Target, a bacterial TfoX N-terminal domain-containing protein: MKKWKPAPREAVAAFEAAISGLAGAEPRKMFGYSCVFAKGNMFAGLHEAGMVLRLPDEERAEFLGLKGSGQFEPMPGRVMREYVVVPKVLLNAPEKLRAWVEKSLAYVSSLPTKPKKGPSGSKRSKSAKK

Starting design, an 85-residue minibinder: SPEERARALIREVDDSTDYVGDPRSPYSFRRQVRYIRWLLREADELLEEVPDNPELARRLRRARRILRRWLRIARAALAEEEAAQ

Modelled complex:
């Protein structure tokens, strides 16, 4: 059976360098792609489209001013509003990329912790102890 | 080695649990189904290659049971998505 499409090699290298030694980053592998989480929220990852980052509105608007950047739409009609695709110029600029990844980490670290649950985790249980 | 590959598969199953069938994931349900089927094939092959390690085989069988459940969930999500088109 043929494997899934790999992320571009340049994106893989840039992603690995950008997350190396990044405190608070929780590396995971999702459906064959490396990604990183903080407090249960994904903030960066690899995809067949390249490297993606999750950014809040103001930082995202600034990011989209970079040549070759773009809004992440992994499938037609499914825009992931907070995610952007890292342009090639940034993949070749490791210090600048690291700074953007740190902004993504800071953003998701400010969000409510997303608890780990199973794929069939439709829970109806309530805390009766309170 | 087969043992290293088995431990890596078990870790990936543990790490991926929260996102199977999740529409907020960047990974399409079709990709999820395809990848889970590939992992199931890998688990079956590895179970034949690690006969001298019963603890690892037990963990691998557990991961395989989880993958089968995931496949049902991902297929249901894909079918629901296609019916909505």
């Amino acid at each position: 059976m043929k494997k899934w499409k790999p992320a571009p090699r340049e994106a893989v290298a840039a992603f690995e360098a950008a997350i190396s030694g990044l405190a608070g980053a929780e590396p995971r592998k999702m459906f064959g792609y490396s990604c990183v989480f903080a407090k249960g929220n994904m903030f960066a990852g690899l995809h067949e489209a390249g490297m993606v980052l999750r950014l809040p509105d103001e930082e995202r608007a600034e990011f989209l001013g970079l040549k070759g950047s773009g809004q992440f739409e992994p499938m037609p009609g499914r825009v992931m509003r907070e995610y952007v695709v890292v342009p090639k110029v940034l993949l070749n600029a490791p210090e600048k990329l690291r700074a953007w990844v740190e902004k993504s980490l800071a953003y998701v670290s400010s969000l409510p912790t997303k608890p780990k649950k199973g794929p069939s985790g439709s829970k109806r249980s309530k805390s009766a102890k309170k | 080695s087969p043992e290293e590959r088995a431990r890596a598969l078990i870790r990936e199953v543990d790490d991926s649990t929260d996102y199977v069938g999740d529409p907020r994931s960047p990974y399409s349900f079709r990709r999820q189904v395809r990848y889970i089927r590939w992992l199931l094939r890998e688990a079956d092959e590895l179970l034949e290659e690690v006969p001298d390690n019963p603890e690892l085989a037990r963990r691998l069988r557990r991961a395989r049971r989880i993958l089968r459940r995931w496949l049902r969930i991902a297929r249901a999500a894909l079918a629901e998505e296609e019916a909505a088109q």

The site spans the target's strand residues Arg28 to Met30, Tyr33 and Met42, the loop at Phe31, and Trp4 near the N-terminus. The binder meets it mainly with helix 1, helix 2 and the loop between them. All structures and effects here are computed, and none is measured by experiment. Residues belong to the binder unless assigned to the target.

## Variant 1

Problem: Classify the predicted effect of p.Asp18Ala with p.Arg34Gln on affinity: enhancing, neutral or detrimental?

Solution: Neutral, so the starting design stays. In the loop, Asp18 lies against target Lys116 and Lys117, hydrogen-bonding to the latter's backbone; alanine makes no lasting contact. In helix 2, Gln34 packs on target Lys3, which arginine only grazes. The changes may be minor or may cancel.

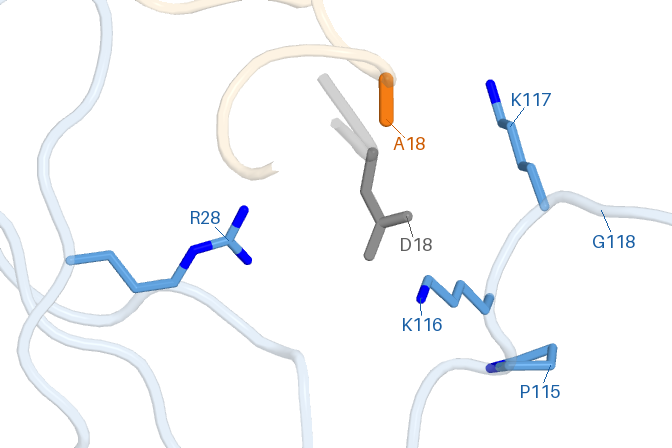
Swap p.Asp18Ala near target Lys116 and Lys117, with the old side chain gray, the new orange and target residues blue. In every panel, a dashed line is a polar contact in that particular model; only those that persist from model to model count as bonds in the text.

## Variant 2

Problem: Does p.Arg24Asn improve predicted binding?

Solution: No, it is roughly neutral and is not kept. Asparagine removes a positive loop charge near target Lys114, but the variant has no reliable pose to show whether this helps locally.

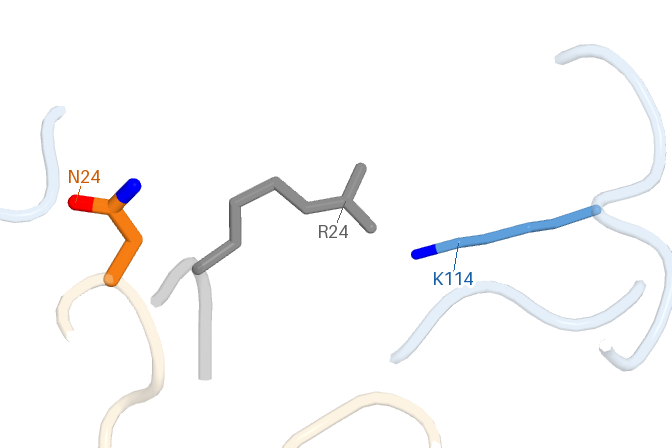
Swap p.Arg24Asn beside target Lys114.

## Variant 3

Problem: Is p.Asp15Asn expected to bind better or worse than the best design so far?

Solution: About the same, and aspartate stays. In helix 1, Asp15 only brushes target Arg28 and Lys116, and asparagine brushes target Lys29. In this pose there seems little to lose.

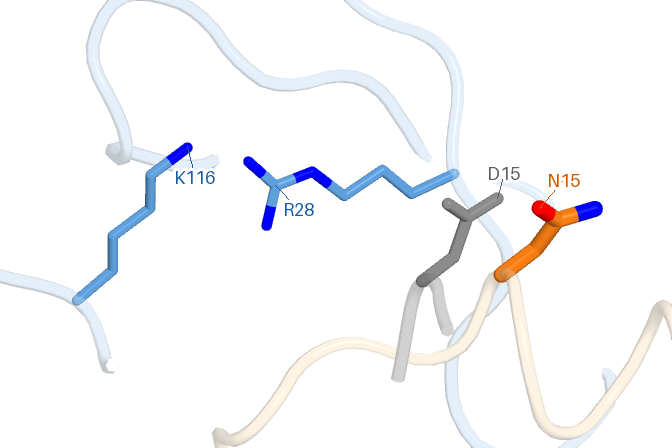
Swap p.Asp15Asn near target Arg28 and Lys116.

## Variant 4

Problem: Classify the predicted effect of p.Trp38Tyr on affinity.

Solution: Enhancing, and it is carried forward. In helix 2, tryptophan packs on target Lys3 and Trp4, while the smaller tyrosine keeps only Trp4. Tyr19 and Tyr27 also lose hydrogen bonds to the target backbone, so the contacts do not explain the gain.

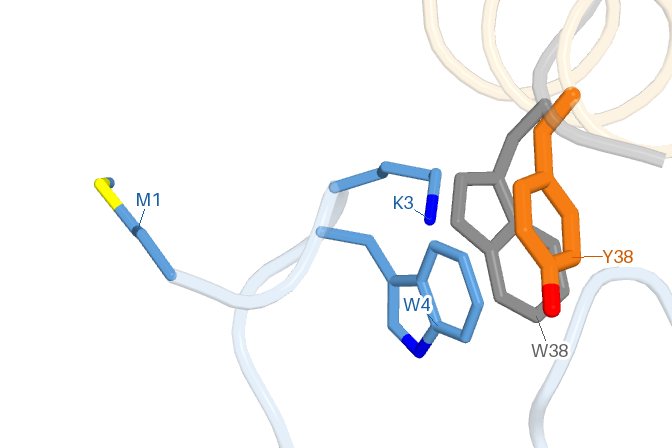
Swap p.Trp38Tyr beside target Lys3 and Trp4.

## Variant 5

Problem: Does p.Tyr35Ala improve predicted binding?

Solution: No, it makes binding worse and is set aside. Tyr35, in helix 2, covers target Trp4, Phe31 and Gly32. The variant cannot be placed confidently, perhaps because nothing in this design makes up for the missing ring.

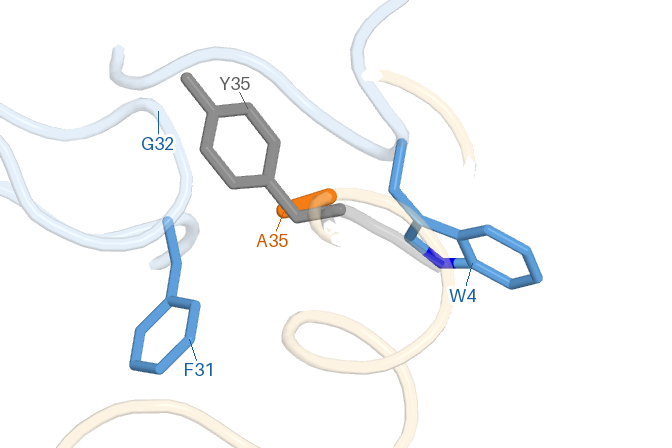
Swap p.Tyr35Ala near target Trp4, Phe31 and Gly32.

## Variant 6

Problem: Is p.Tyr27Ser expected to bind better or worse than the best design so far?

Solution: Much worse, so tyrosine stays. This loop residue nestles among target Met30, Phe31, Tyr33 and Met42. Small, polar serine probably cannot fill that hydrophobic space, and no dependable pose emerges.

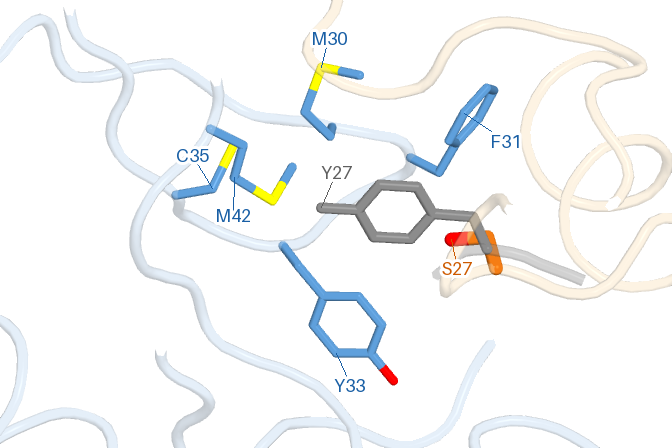
Swap p.Tyr27Ser, laid onto the earlier pose, among target Met30, Phe31, Tyr33 and Met42.

## Variant 7

Problem: Classify the predicted effect of p.Val20Phe with p.Pro23Trp.

Solution: Strongly detrimental; neither is kept. Val20 rests on target Phe31 and Pro119, while Pro23 skims target Arg78. The variant's pose is uncertain. Bulky rings may crowd the loop, or losing proline may loosen it.

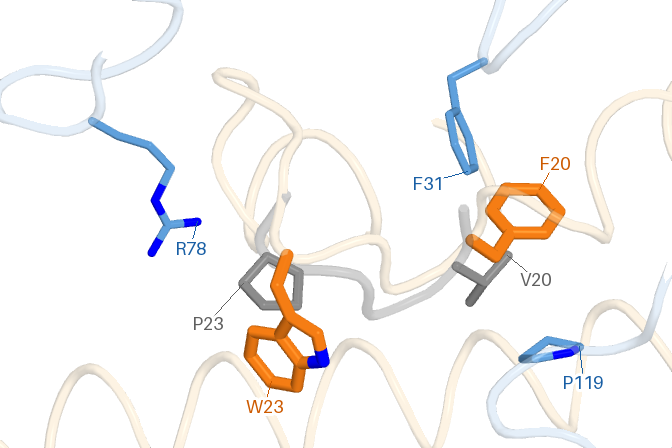
Swaps p.Val20Phe and p.Pro23Trp, laid onto the earlier pose, near target Phe31, Arg78 and Pro119.

## Variant 8

Problem: Does p.Glu12Asp improve predicted binding?

Solution: No, it weakens binding, so glutamate stays. Glu12 reaches from helix 1 to pack on target Lys29, which the shorter aspartate hardly meets. Among other shifts, Asp15 loses a salt bridge to target Lys116. With charge unchanged, reach seems to matter.

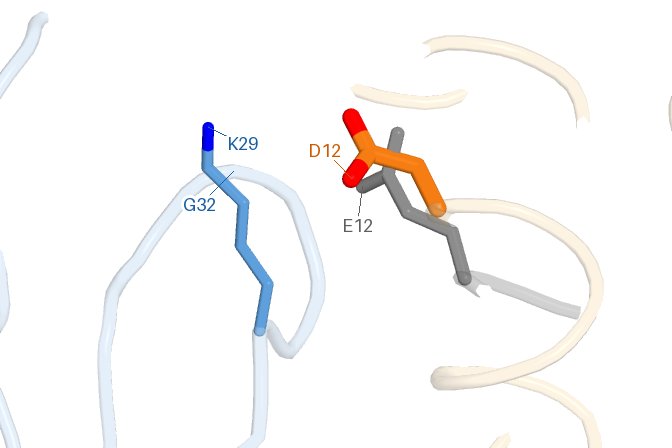
Swap p.Glu12Asp near target Lys29 and Gly32.

## Variant 9

Problem: Is p.Gln32Met with p.Tyr38Gln expected to bind better or worse than the best design so far?

Solution: Much worse, and both are dropped. In helix 2, Gln32 lies on target Phe31 and Tyr38 on target Trp4. The variant has no trustworthy pose. Losing aromatic packing at 38 is a plausible cause, but neither swap is tested alone.

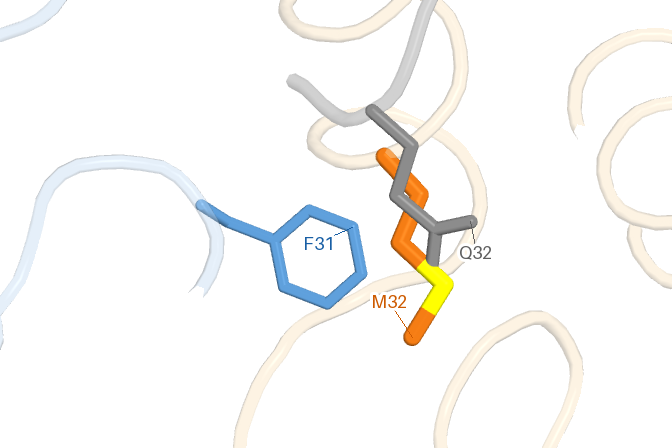
Swap p.Gln32Met beside target Phe31.

## Variant 10

Problem: Classify the predicted effect of p.Ser25Ile with p.Tyr35Ala.

Solution: Strongly enhancing; both are carried forward. In the loop, serine grazes target Met80, whereas isoleucine also lightly touches target Met30, Phe31 and Met42. Ala35 still packs on target Trp4 and Phe31. The pose shifts, and Glu12 and Asp15 gain hydrogen bonds to target Phe31 and Arg28, respectively.

Since p.Tyr35Ala alone fares worse, Ile25 makes the difference, perhaps by settling the loop on this hydrophobic patch. Whether it needs Ala35 is untested.

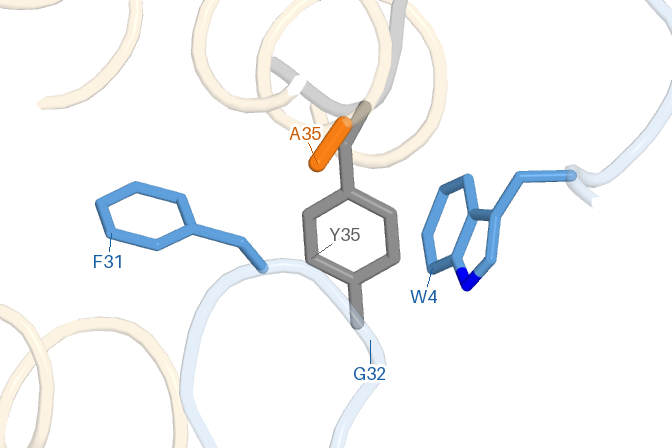
Swap p.Tyr35Ala near target Trp4, Phe31 and Gly32.

## Variant 11

Problem: Does p.Asp15Ala with p.Arg30Glu improve predicted binding?

Solution: No, it makes binding much worse; neither is kept. Ala15 retains aspartate's contacts with target Arg28 but loses its hydrogen bond to the backbone of target Lys29. In helix 2, Glu30 reverses a charge and gives up a faint contact with target Met75. Either swap could be responsible.

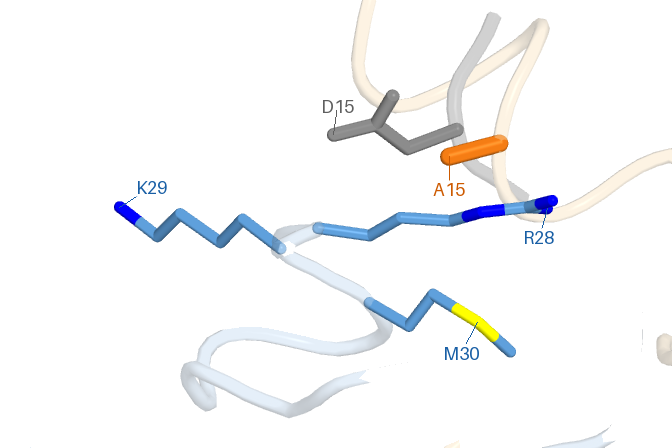
Swap p.Asp15Ala beside target Arg28, Lys29 and Met30.

## Variant 12

Problem: Is p.Asp18Leu with p.Glu81Ile expected to bind better or worse than the best design so far?

Solution: Much worse, so both acids stay. Asp18 lies against target Lys116 and Lys117, and Glu81, in helix 3, forms a salt bridge with target Arg78. Hydrophobic replacements probably suit these basic neighbours poorly, though no reliable pose supports this.

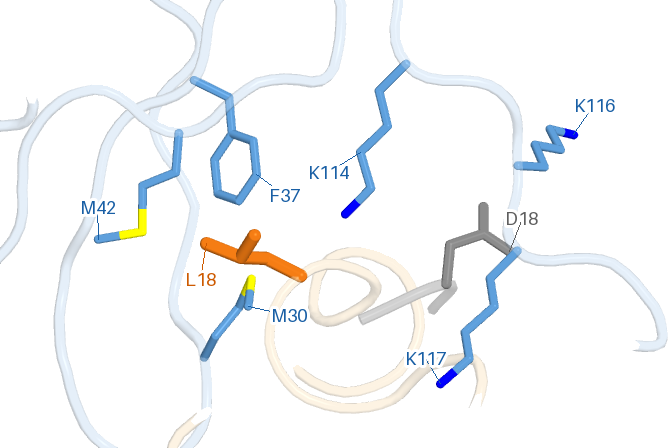
Swap p.Asp18Leu, laid onto the earlier pose, near target Lys114, Lys116 and Lys117.

## Variant 13

Problem: Classify the predicted effect of p.Asp15Asn on the best design so far.

Solution: Strongly detrimental, and it is discarded. Asparagine still packs on target Arg28 but loses the hydrogen bonds to it and to the backbone of target Lys29. The same swap is neutral in variant 3, suggesting that aspartate matters once the shifted pose seats it against this basic strand.

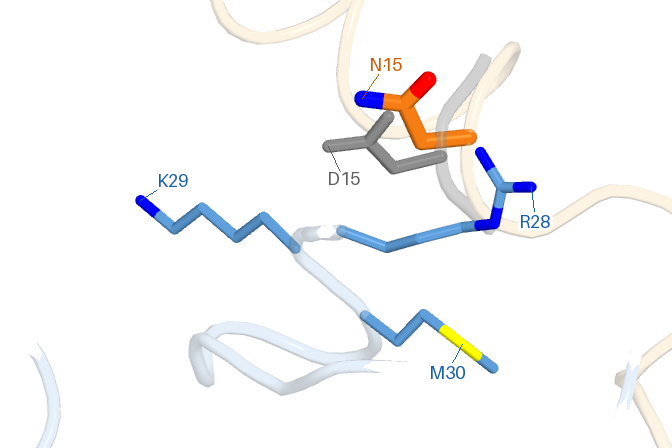
Swap p.Asp15Asn beside target Arg28, Lys29 and Met30.

## Variant 14

Problem: Does p.Arg31His improve predicted binding?

Solution: Yes, and it is carried forward. In helix 2, histidine keeps arginine's packing on target Trp4 and Tyr33, trading a salt bridge with target Glu48 for a hydrogen bond to the backbone of target Phe31. Ile36 also comes to rest on that phenylalanine. A compact, polar ring may fit this aromatic corner more closely.

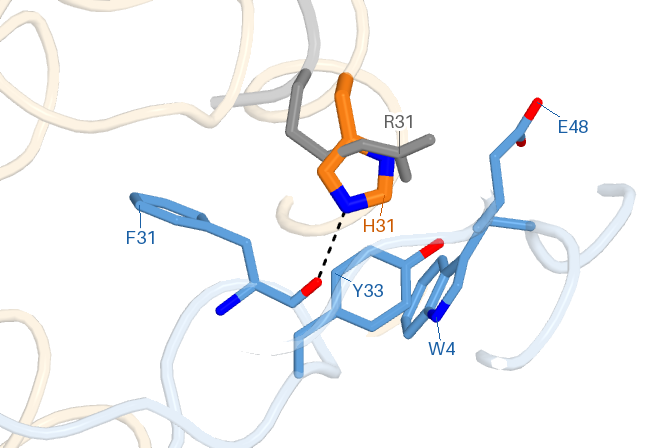
Swap p.Arg31His among target Trp4, Phe31, Tyr33 and Glu48.

## Variant 15

Problem: Is p.Arg11Gln with p.Asp15Asn expected to bind better or worse than the best design so far?

Solution: Much worse; both are dropped. Neither residue at position 11, in helix 1, makes lasting target contact. Asn15 again loses the hydrogen bonds to target Arg28 and Lys29, making it the likelier cause given variant 13.

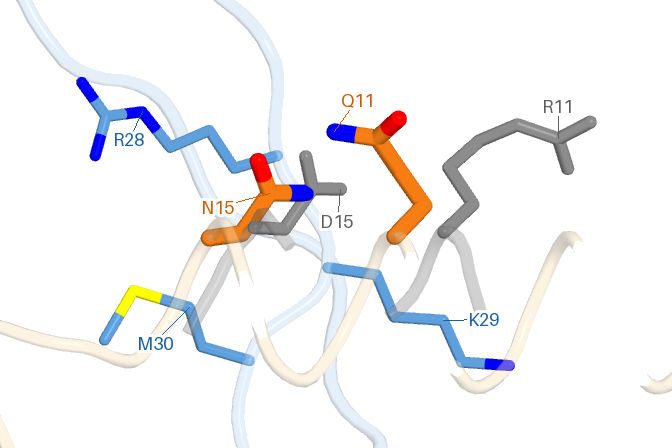
Swaps p.Arg11Gln and p.Asp15Asn, with target Arg28, Lys29 and Met30.

## Variant 16

Problem: Classify the predicted effect of p.Tyr27Pro.

Solution: Detrimental, so tyrosine stays. Proline keeps contact with target Phe31 but loses target Tyr33, Met42 and His47, along with the hydrogen bond to the backbone of target Leu46. Like serine, it seems too short for this space.

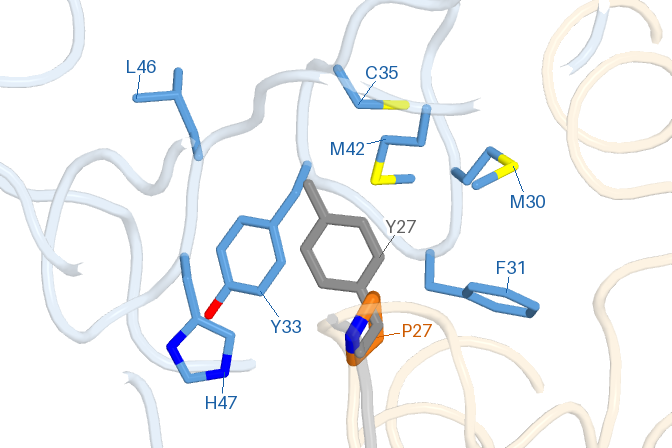
Swap p.Tyr27Pro among target Phe31, Tyr33, Met42, Leu46 and His47.

## Variant 17

Problem: Does p.Ser16Asn with p.Arg34Lys improve predicted binding?

Solution: No, it makes binding worse; neither is kept. Where the old residues make only glancing contact, Asn16 in helix 1 hydrogen-bonds to the backbone of target Lys29 and packs on target Met30, while Lys34 packs on target Trp4. However, Asp15 loses its own bond to that lysine, and Asp15 and Tyr19 stop packing on target Arg28. The new contacts may displace better ones.

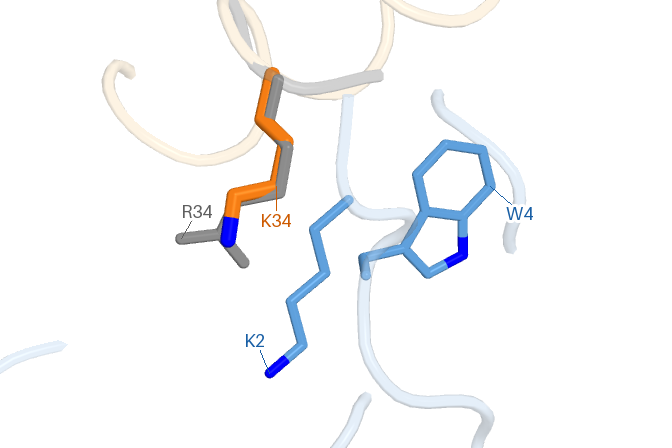
Swap p.Arg34Lys near target Lys2 and Trp4.

## Variant 18

Problem: Is p.Asp15Asn with p.Ser16Asn expected to bind better or worse than the best design so far?

Solution: Much worse, and both are dropped. Asn15 keeps only its backbone hydrogen bond to target Arg28. Asn16 takes over the bond to the backbone of target Lys29 and packs on target Met30, but apparently cannot substitute for the aspartate.

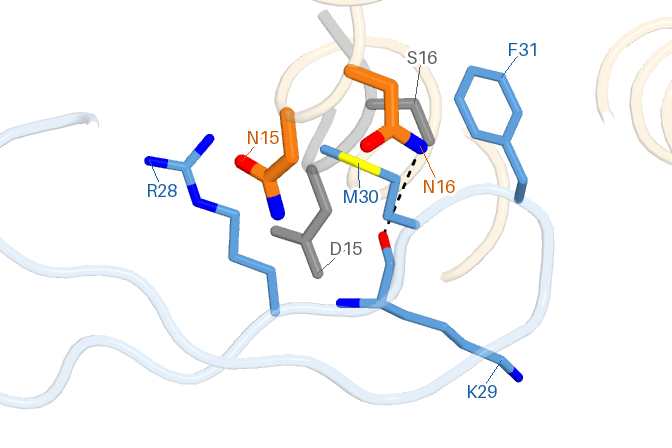
Swaps p.Asp15Asn and p.Ser16Asn beside target Arg28, Lys29, Met30 and Phe31.

## The resulting design

Variant 14 is the best overall, carrying p.Ser25Ile, p.Arg31His, p.Tyr35Ala and p.Trp38Tyr. It is predicted to bind much better than the starting design, with a confidently modelled interface.

Its sequence: SPEERARALIREVDDSTDYVGDPRIPYSFRHQVRAIRYLLREADELLEEVPDNPELARRLRRARRILRRWLRIARAALAEEEAAQ

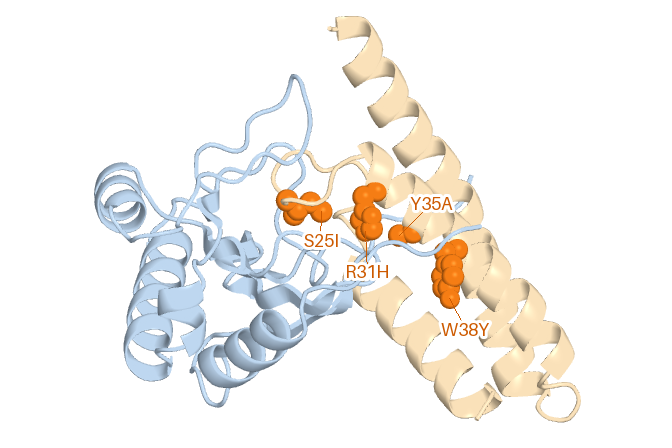
The final complex, with the target pale blue, the binder pale orange and the changed side chains as orange spheres.

## What this target wants

The predictions favor close packing around target Phe31 and the neighbouring hydrophobic surface. Tyr27 supplies a large ring with a hydrogen-bonding tip, and Ile25 adds a branched hydrophobic side chain, supported by Tyr19, Val20 and Pro26. Near target Trp4, they favor histidine at 31 and tyrosine at 38; alanine at 35 is favored only alongside Ile25. Against target Arg28 and Lys29, they favor a long acid at 12 and, in the shifted pose, aspartate at 15.

They argue against shortening residues 12 or 27 and against neutralizing Asp15 in that pose. On less certain evidence from paired swaps, they also discourage bulky rings at 20 and 23, methionine at 32 with glutamine at 38, hydrophobic residues at 18 and 81, and asparagine at 16.